Interviewer: The site on bacterial ribosomal protein uL14 features an arginine on a strand, with valines and a threonine nearby. The target sequence is: MIQRQSYLNVADNSGAKKVQMIGIPYALRQYVSVGDVVTVTVKEATPNGAAKKGKVYRAVVVRVAKELKRSDGSYIKFDDNAVILLNQYGESLGTRILGPIAREVRNRGFTKIASLAAEVV

The starting nanobody is: QVQLVQSGGGLVQAGGSLRLSCAASVRISLVIAMGWYRQAPGKQRELVADIFSKGRTAYADSGKGRFTISRDNAKNTVYLQMNRLKPEDTAVYYCHALGLETTNPGAWGQGTQVTVSS

Modelled complex:
Amino acid sequence: MIQRQSYLNVADNSGAKKVQMIGIPYALRQYVSVGDVVTVTVKEATPNGAAKKGKVYRAVVVRVAKELKRSDGSYIKFDDNAVILLNQYGESLGTRILGPIAREVRNRGFTKIASLAAEVV
Amino acid sequence: QVQLVQSGGGLVQAGGSLRLSCAASVRISLVIAMGWYRQAPGKQRELVADIFSKGRTAYADSGKGRFTISRDNAKNTVYLQMNRLKPEDTAVYYCHALGLETTNPGAWGQGTQVTVSS
């Protein structure tokens, strides 16, 4: 499960390697899933990347490791929990998407991000 | 379509307080998040505080414990209360609305200068 304080992988090439979730969009529920926008702080980053260690970004959840039941009754899960960092314009901070992403990201309206992914599941 | 009009800001001595306001032309409860960014001269615009549509907040370390983001849905206004201001808080502050359909790539306020003298 992914909740506030959880550590997440980064599925873009922004330079961020590990982030911690510090803000979630829900008042009563504590868990987030694919397609949700969150606020993260960067815990590990490459020295010359677009993402800077210690800085805070909005991000969209693109993979979750816990099994996800979809409205059509099907199930999916990914190998990790991952986000894409957003720039100040709401677009991907990086230029490439690493690995598959959930279709919920496209359905939530992040179509530019979805178009950058080699595989949308 | 979404217009954000900022007010507040100005010159204040270190240790002082300011309250920034950002009035929206649409219901702020319908966007994903409202946030405050700041940009110091020669630096990139950075997120300082976020408030989600359901009221949860998040803060960058630079203002944590000193800054409070809040909103008044009846007035369609988001606030940033800044206490114990430091010279390094000097920047232009921008509010931003992140939406799904009607505000992509988002909407920005016009910016307001905050200057903290030592």

How does it meet that arginine?

Designer: The target's R58 forms a salt bridge with the binder's D50, hydrogen bonds with its Y37 and H96, and rests against its L98. Numbering runs sequentially along each chain, without an antibody scheme. All structures and outcomes here are model predictions, untested by experiment.

Interviewer: Does the binder mutation F52->R raise, lower or preserve binding?

Designer: It lowers predicted binding sharply. F52, in CDR2, lies across the target's G23, I24, P25, V37 and V38. Arginine instead finds the target's D36 and Y26 backbone in a different pose. That largely nonpolar patch probably suits a ring better than a charge.

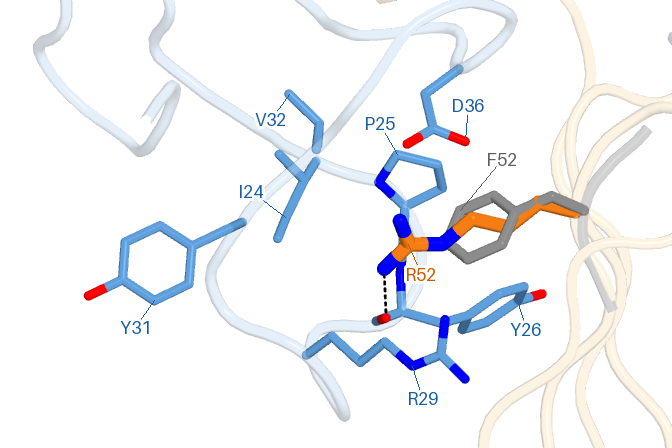
F52->R near target I24, P25, Y26 and D36, with the old binder overlaid on the new pose, the old side chain gray, the new orange and target residues blue. Each close-up shows one of several predicted models, with close polar atoms joined by dashes; only those that persist from model to model count as bonds in the text.

Interviewer: Is L98->I worth pursuing?

Designer: No, it's predicted to bind worse. In CDR3, leucine touches the target's V37 and R58, while isoleucine keeps only R58. Branching nearer the backbone may fit less well, though the lost contact needn't be the cause.

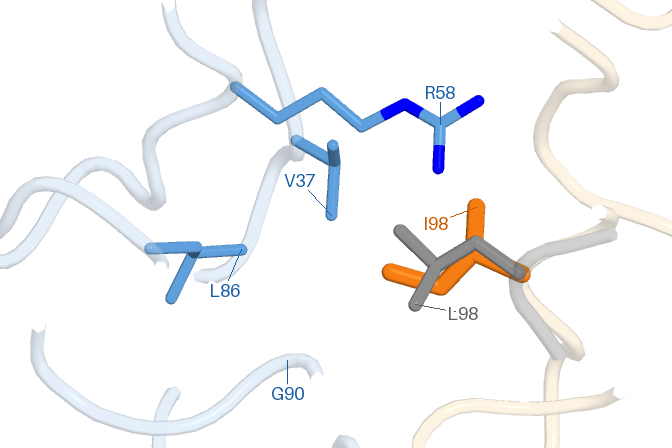
L98->I beside target V37 and R58.

Interviewer: Would Y59->A bind less well than the working design?

Designer: No, about as well, by prediction. This CDR2 tyrosine only grazes the target's I22 and V56, and alanine still grazes I22, so the ring seems dispensable. We keep the starting sequence.

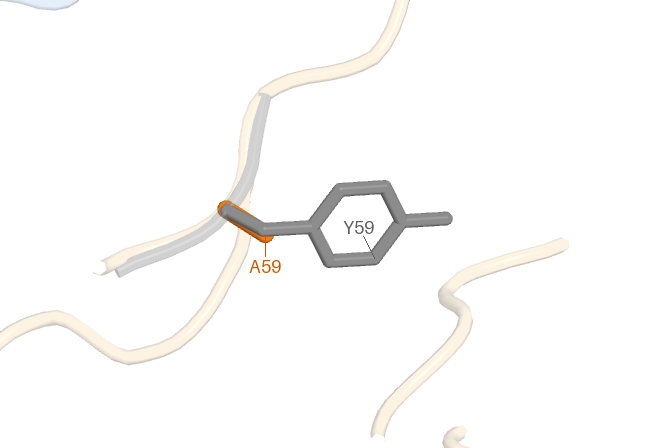
Y59->A, with no target residue close enough to draw.

Interviewer: How do D50->E and F52->N together affect the bound state?

Designer: It's greatly destabilised in the model, with no reliable pose. In CDR2, D50 bonds to the target's T39 and R58, and F52 covers the nonpolar patch. Lengthening the acid or losing the ring could each be responsible.

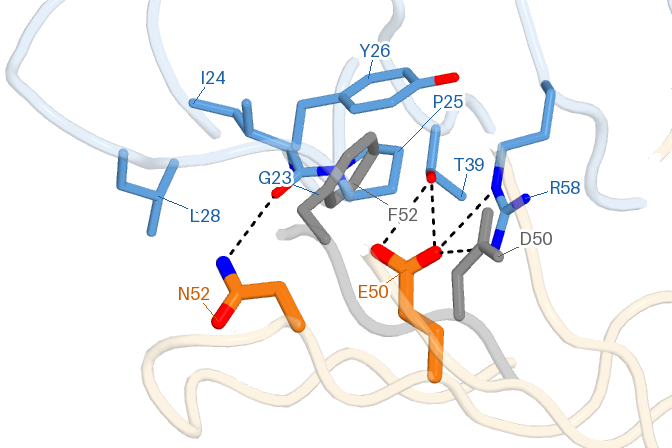
D50->E and F52->N near target I24, P25, T39 and R58.

Interviewer: What does R56->W do to binding?

Designer: It lowers it, in the prediction. The binder's R56 hydrogen bonds to the backbone of the target's Y26 and A27. Tryptophan lies against P25, Y26 and A27 without those bonds, suggesting that this loop prefers a polar partner.

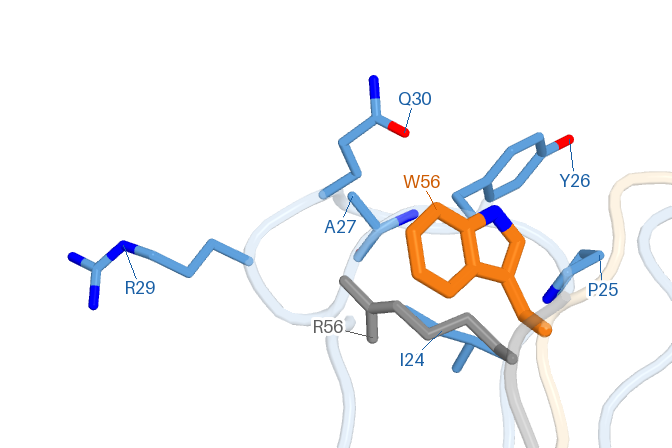
R56->W beside target P25, Y26 and A27.

Interviewer: Is K54->D with L98->E worth taking further?

Designer: No, predicted binding is far worse, and no dependable pose emerges. The binder's K54 rests on the target's Y26 and A27, and its L98 on V37 and R58. Burying an acid beside valine could be costly, but either mutation may be to blame.

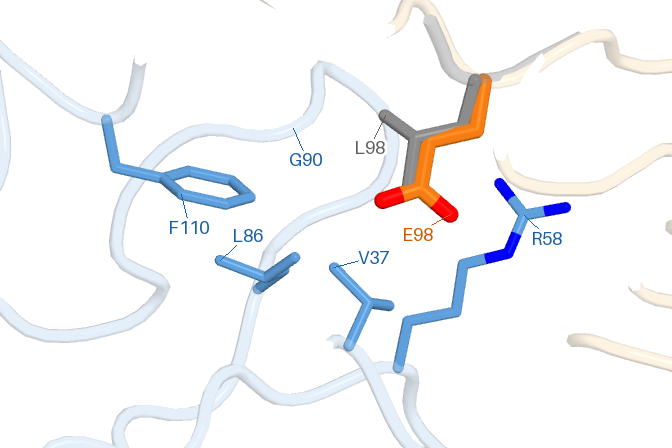
L98->E near target V37 and R58, with the variant overlaid on the earlier pose.

Interviewer: Would I32->L with L100->R weaken binding?

Designer: No, it's expected to stay about level. In CDR1, leucine only brushes the target's V37, where isoleucine sits firmly. In CDR3, arginine turns a glancing contact with the target's R108 into a backbone hydrogen bond. Loss and gain may cancel, and neither mutation is kept.

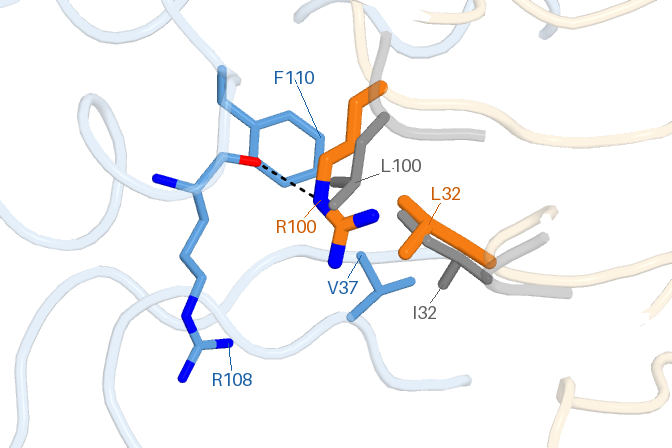
I32->L and L100->R near target V37, R108 and F110.

Interviewer: What happens to the bound state with R56->N and E101->G?

Designer: It's predicted to be stabilised, and this becomes the working design. Asparagine keeps arginine's hydrogen bonds to the target's Y26 and A27 backbone with a shorter, less flexible side chain. In CDR3, E101 has no steady contact, and glycine just skims the target's G109. Either mutation could supply the gain.

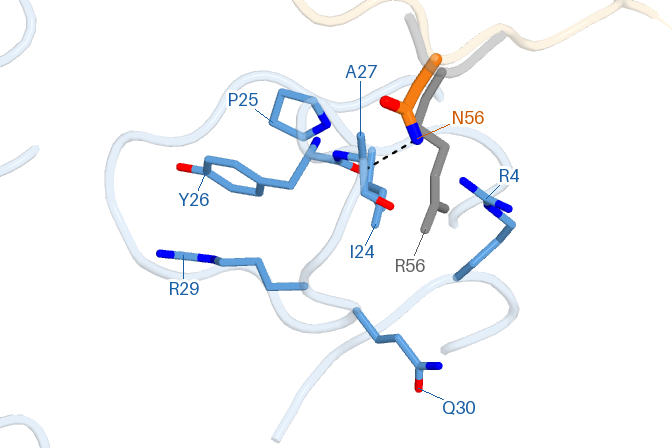
R56->N beside target I24, Y26 and A27.

Interviewer: Which way does I32->Y move binding?

Designer: Up, according to the model, so we keep it. Isoleucine contacts only the target's V37. Tyrosine also reaches P25 and hydrogen bonds to the V37 backbone, so a ring with a polar tip seems to suit this spot. Meanwhile the binder's L98 regains contact with V37, which it lacks in the preceding design, and its F52 loses it.

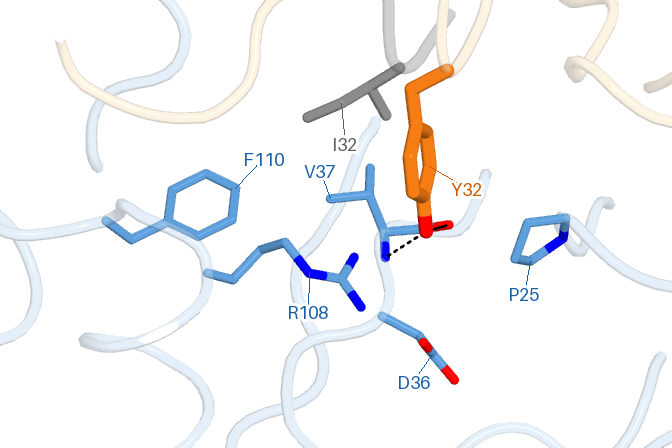
I32->Y beside target P25 and V37.

Interviewer: Does A33->V merit pursuing?

Designer: Yes, it's predicted to bind better and joins the working design. This CDR1 alanine hardly reaches the target's R58, whereas valine presses against it. Arginine has a nonpolar stretch as well as a charge, and the added packing apparently outweighs losing the hydrogen bond from the binder's Y37 to R58.

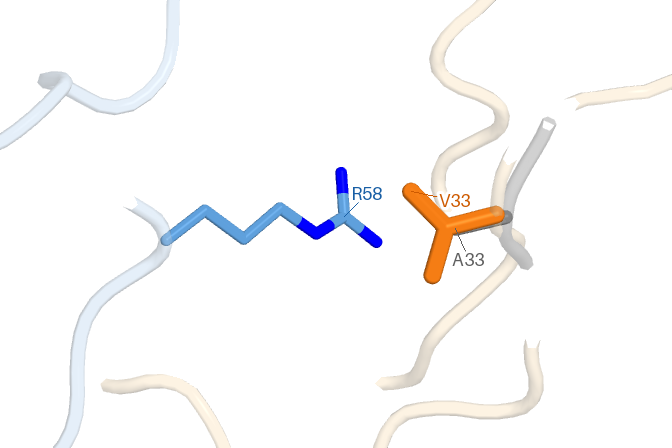
A33->V beside target R58.

Interviewer: Would A58->L bind less well than that design?

Designer: Yes, far less well, the model says. The binder's A58, in CDR2, nestles against the target's I22 and T39. With leucine the pose changes, and this residue meets the target's F110 instead. There is probably too little room for it in the original arrangement.

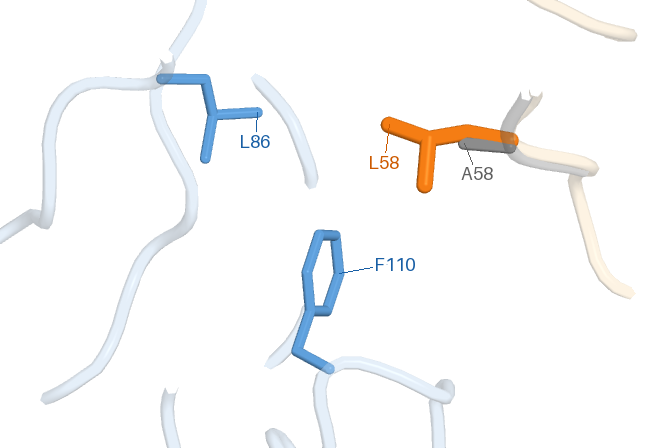
A58->L near target L86 and F110, with the old binder overlaid on the new pose.

Interviewer: How would you characterise the effect of Y32->S?

Designer: The modelled complex is destabilised. Serine only grazes the target's V37, giving up tyrosine's P25 contact and backbone hydrogen bond. A hydroxyl evidently isn't enough without the ring's reach and surface.

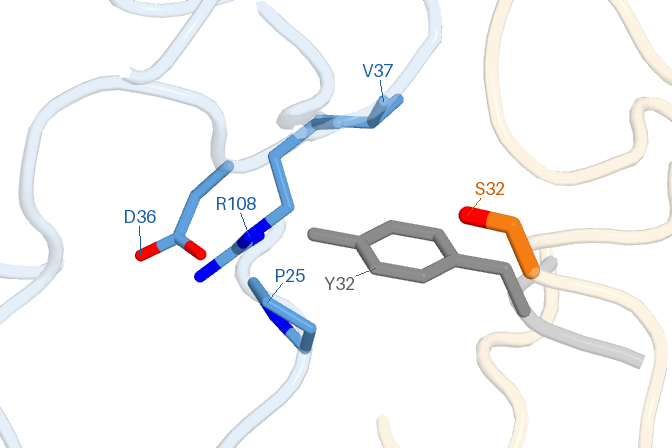
Y32->S near target P25 and V37.

Interviewer: Do N104->V and G106->T raise, lower or preserve binding?

Designer: They preserve predicted binding. Neither CDR3 position makes lasting contact with the target before or after, which likely explains it. The working design stands.

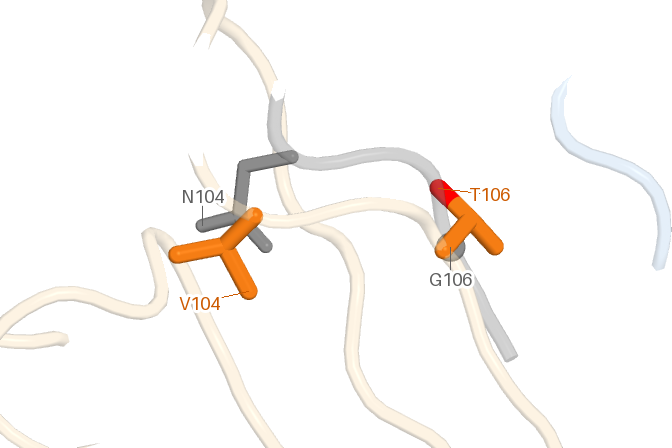
N104->V and G106->T, with no target residue close enough to draw.

Interviewer: Is N104->V worth pursuing alone?

Designer: Not for binding, which is predicted to be essentially unchanged. Like asparagine, valine finds no steady partner on the target, so the previous result doesn't seem to hide opposing effects.

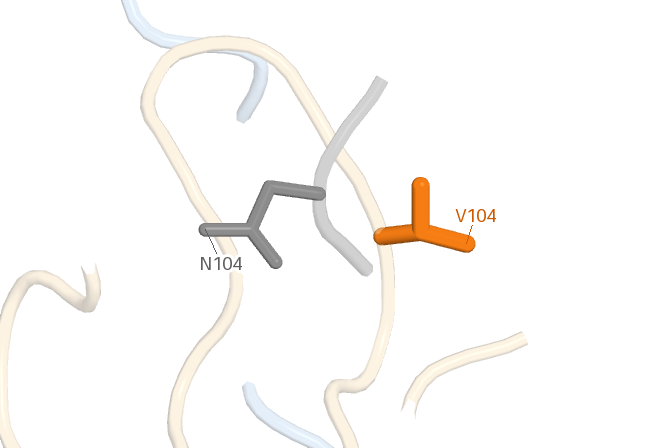
N104->V, with the old binder overlaid on the new pose and no target residue close enough to draw.

Interviewer: Would K54->G cost any binding?

Designer: No, it should bind about as well, by prediction. By now this lysine only brushes the target's P25, and glycine brushes P25 and A27. The binder's F52 picks up the target's T39, and its T57 backbone bonds to the target's R4, without net benefit. Lysine stays.

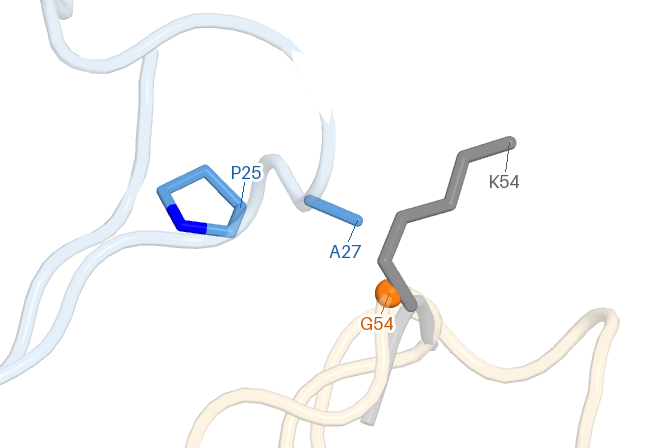
K54->G near target P25 and A27.

Interviewer: What is the impact of V33->A with L98->I on the bound state?

Designer: The prediction is a less stable complex. Alanine gives up valine's close fit to the target's R58. Isoleucine here touches both V37 and R58, where leucine touches only V37, so its contacts show no obvious penalty. Both residues fare worse in earlier single comparisons, so both may contribute.

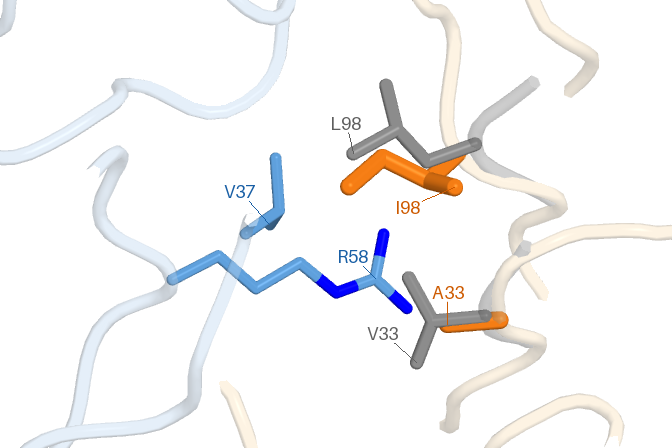
V33->A and L98->I beside target V37 and R58.

Interviewer: What do T102->R and N104->V do to binding?

Designer: They leave computed binding about where it is. In CDR3, arginine reaches the target's R108, which threonine doesn't steadily touch, and valine again has no partner. Like charges may offset the new contact. Neither is carried forward.

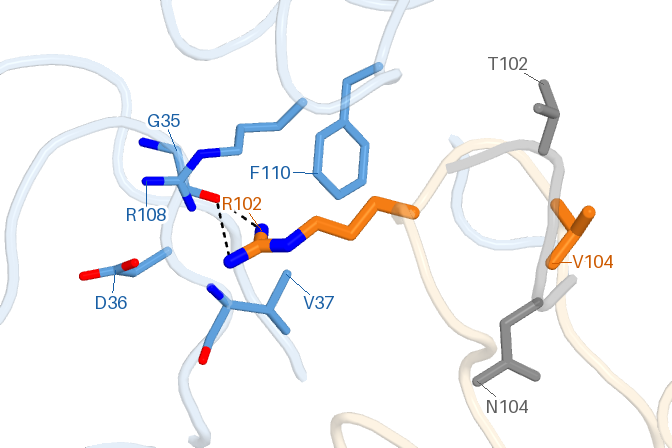
T102->R and N104->V, with target V37, R108 and F110 drawn and the old binder overlaid on the new pose.

Interviewer: Is K54->G with T103->R worth following up?

Designer: Not for binding, since the prediction hardly moves. Glycine again skims the target's P25 and A27, and arginine meets its G109, where threonine has no steady contact. Such peripheral contacts seem to add little, so the working design stays.

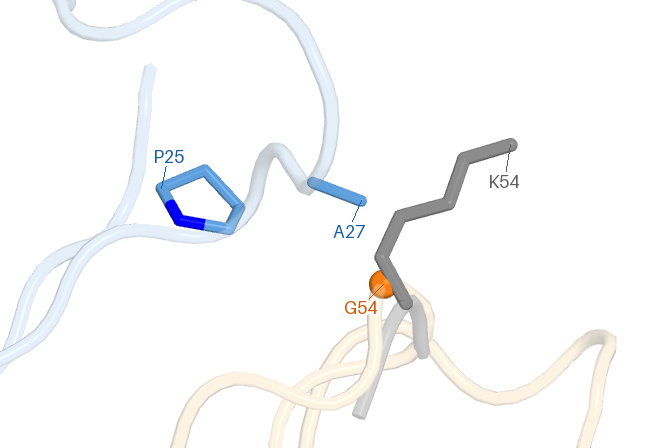
K54->G near target P25 and A27.

Interviewer: Which design comes out best overall?

Designer: The one carrying I32->Y, A33->V, R56->N and E101->G. It's predicted to bind far better than the start, with a confidently modelled interface. Its sequence is: QVQLVQSGGGLVQAGGSLRLSCAASVRISLVYVMGWYRQAPGKQRELVADIFSKGNTAYADSGKGRFTISRDNAKNTVYLQMNRLKPEDTAVYYCHALGLGTTNPGAWGQGTQVTVSS

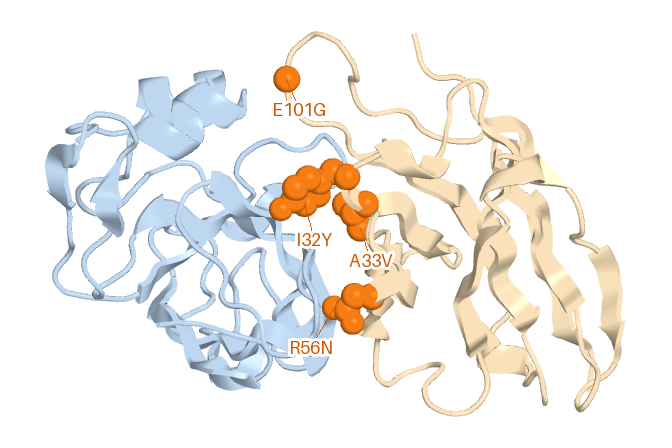
The final complex, with the target pale blue, the binder pale orange and side chains that differ from the start as orange spheres.

Interviewer: So what does this target want from a binder?

Designer: The predictions favor surrounding the target's R58 with both polar and nonpolar partners: the binder's D50 for a salt bridge, H96 for a hydrogen bond, and V33 and Y37 for packing. They favor aromatic rings at binder positions 32 and 52, over the patch around the target's P25 and V37, with leucine at 98 and a small residue at 58.

At binder position 56, they lean toward a polar side chain that bonds to the target's loop backbone, at I24 in the final model. Asparagine there shares its credit with G101, whose backbone ends up bonded to that of the target's R108. The framework adds contacts that no mutation probes, with E46 pairing with the target's K55, L47 lying on its V56 and Y57, and R45 and W108 meeting its Q88.

On the binder, the predictions argue against arginine at 52, bulk at 58, tryptophan at 56, isoleucine at 98, and shrinking 32 or 33. Glycine at 54, alanine at 59 and the mutations tried at 102, 103, 104 and 106 make little predicted difference.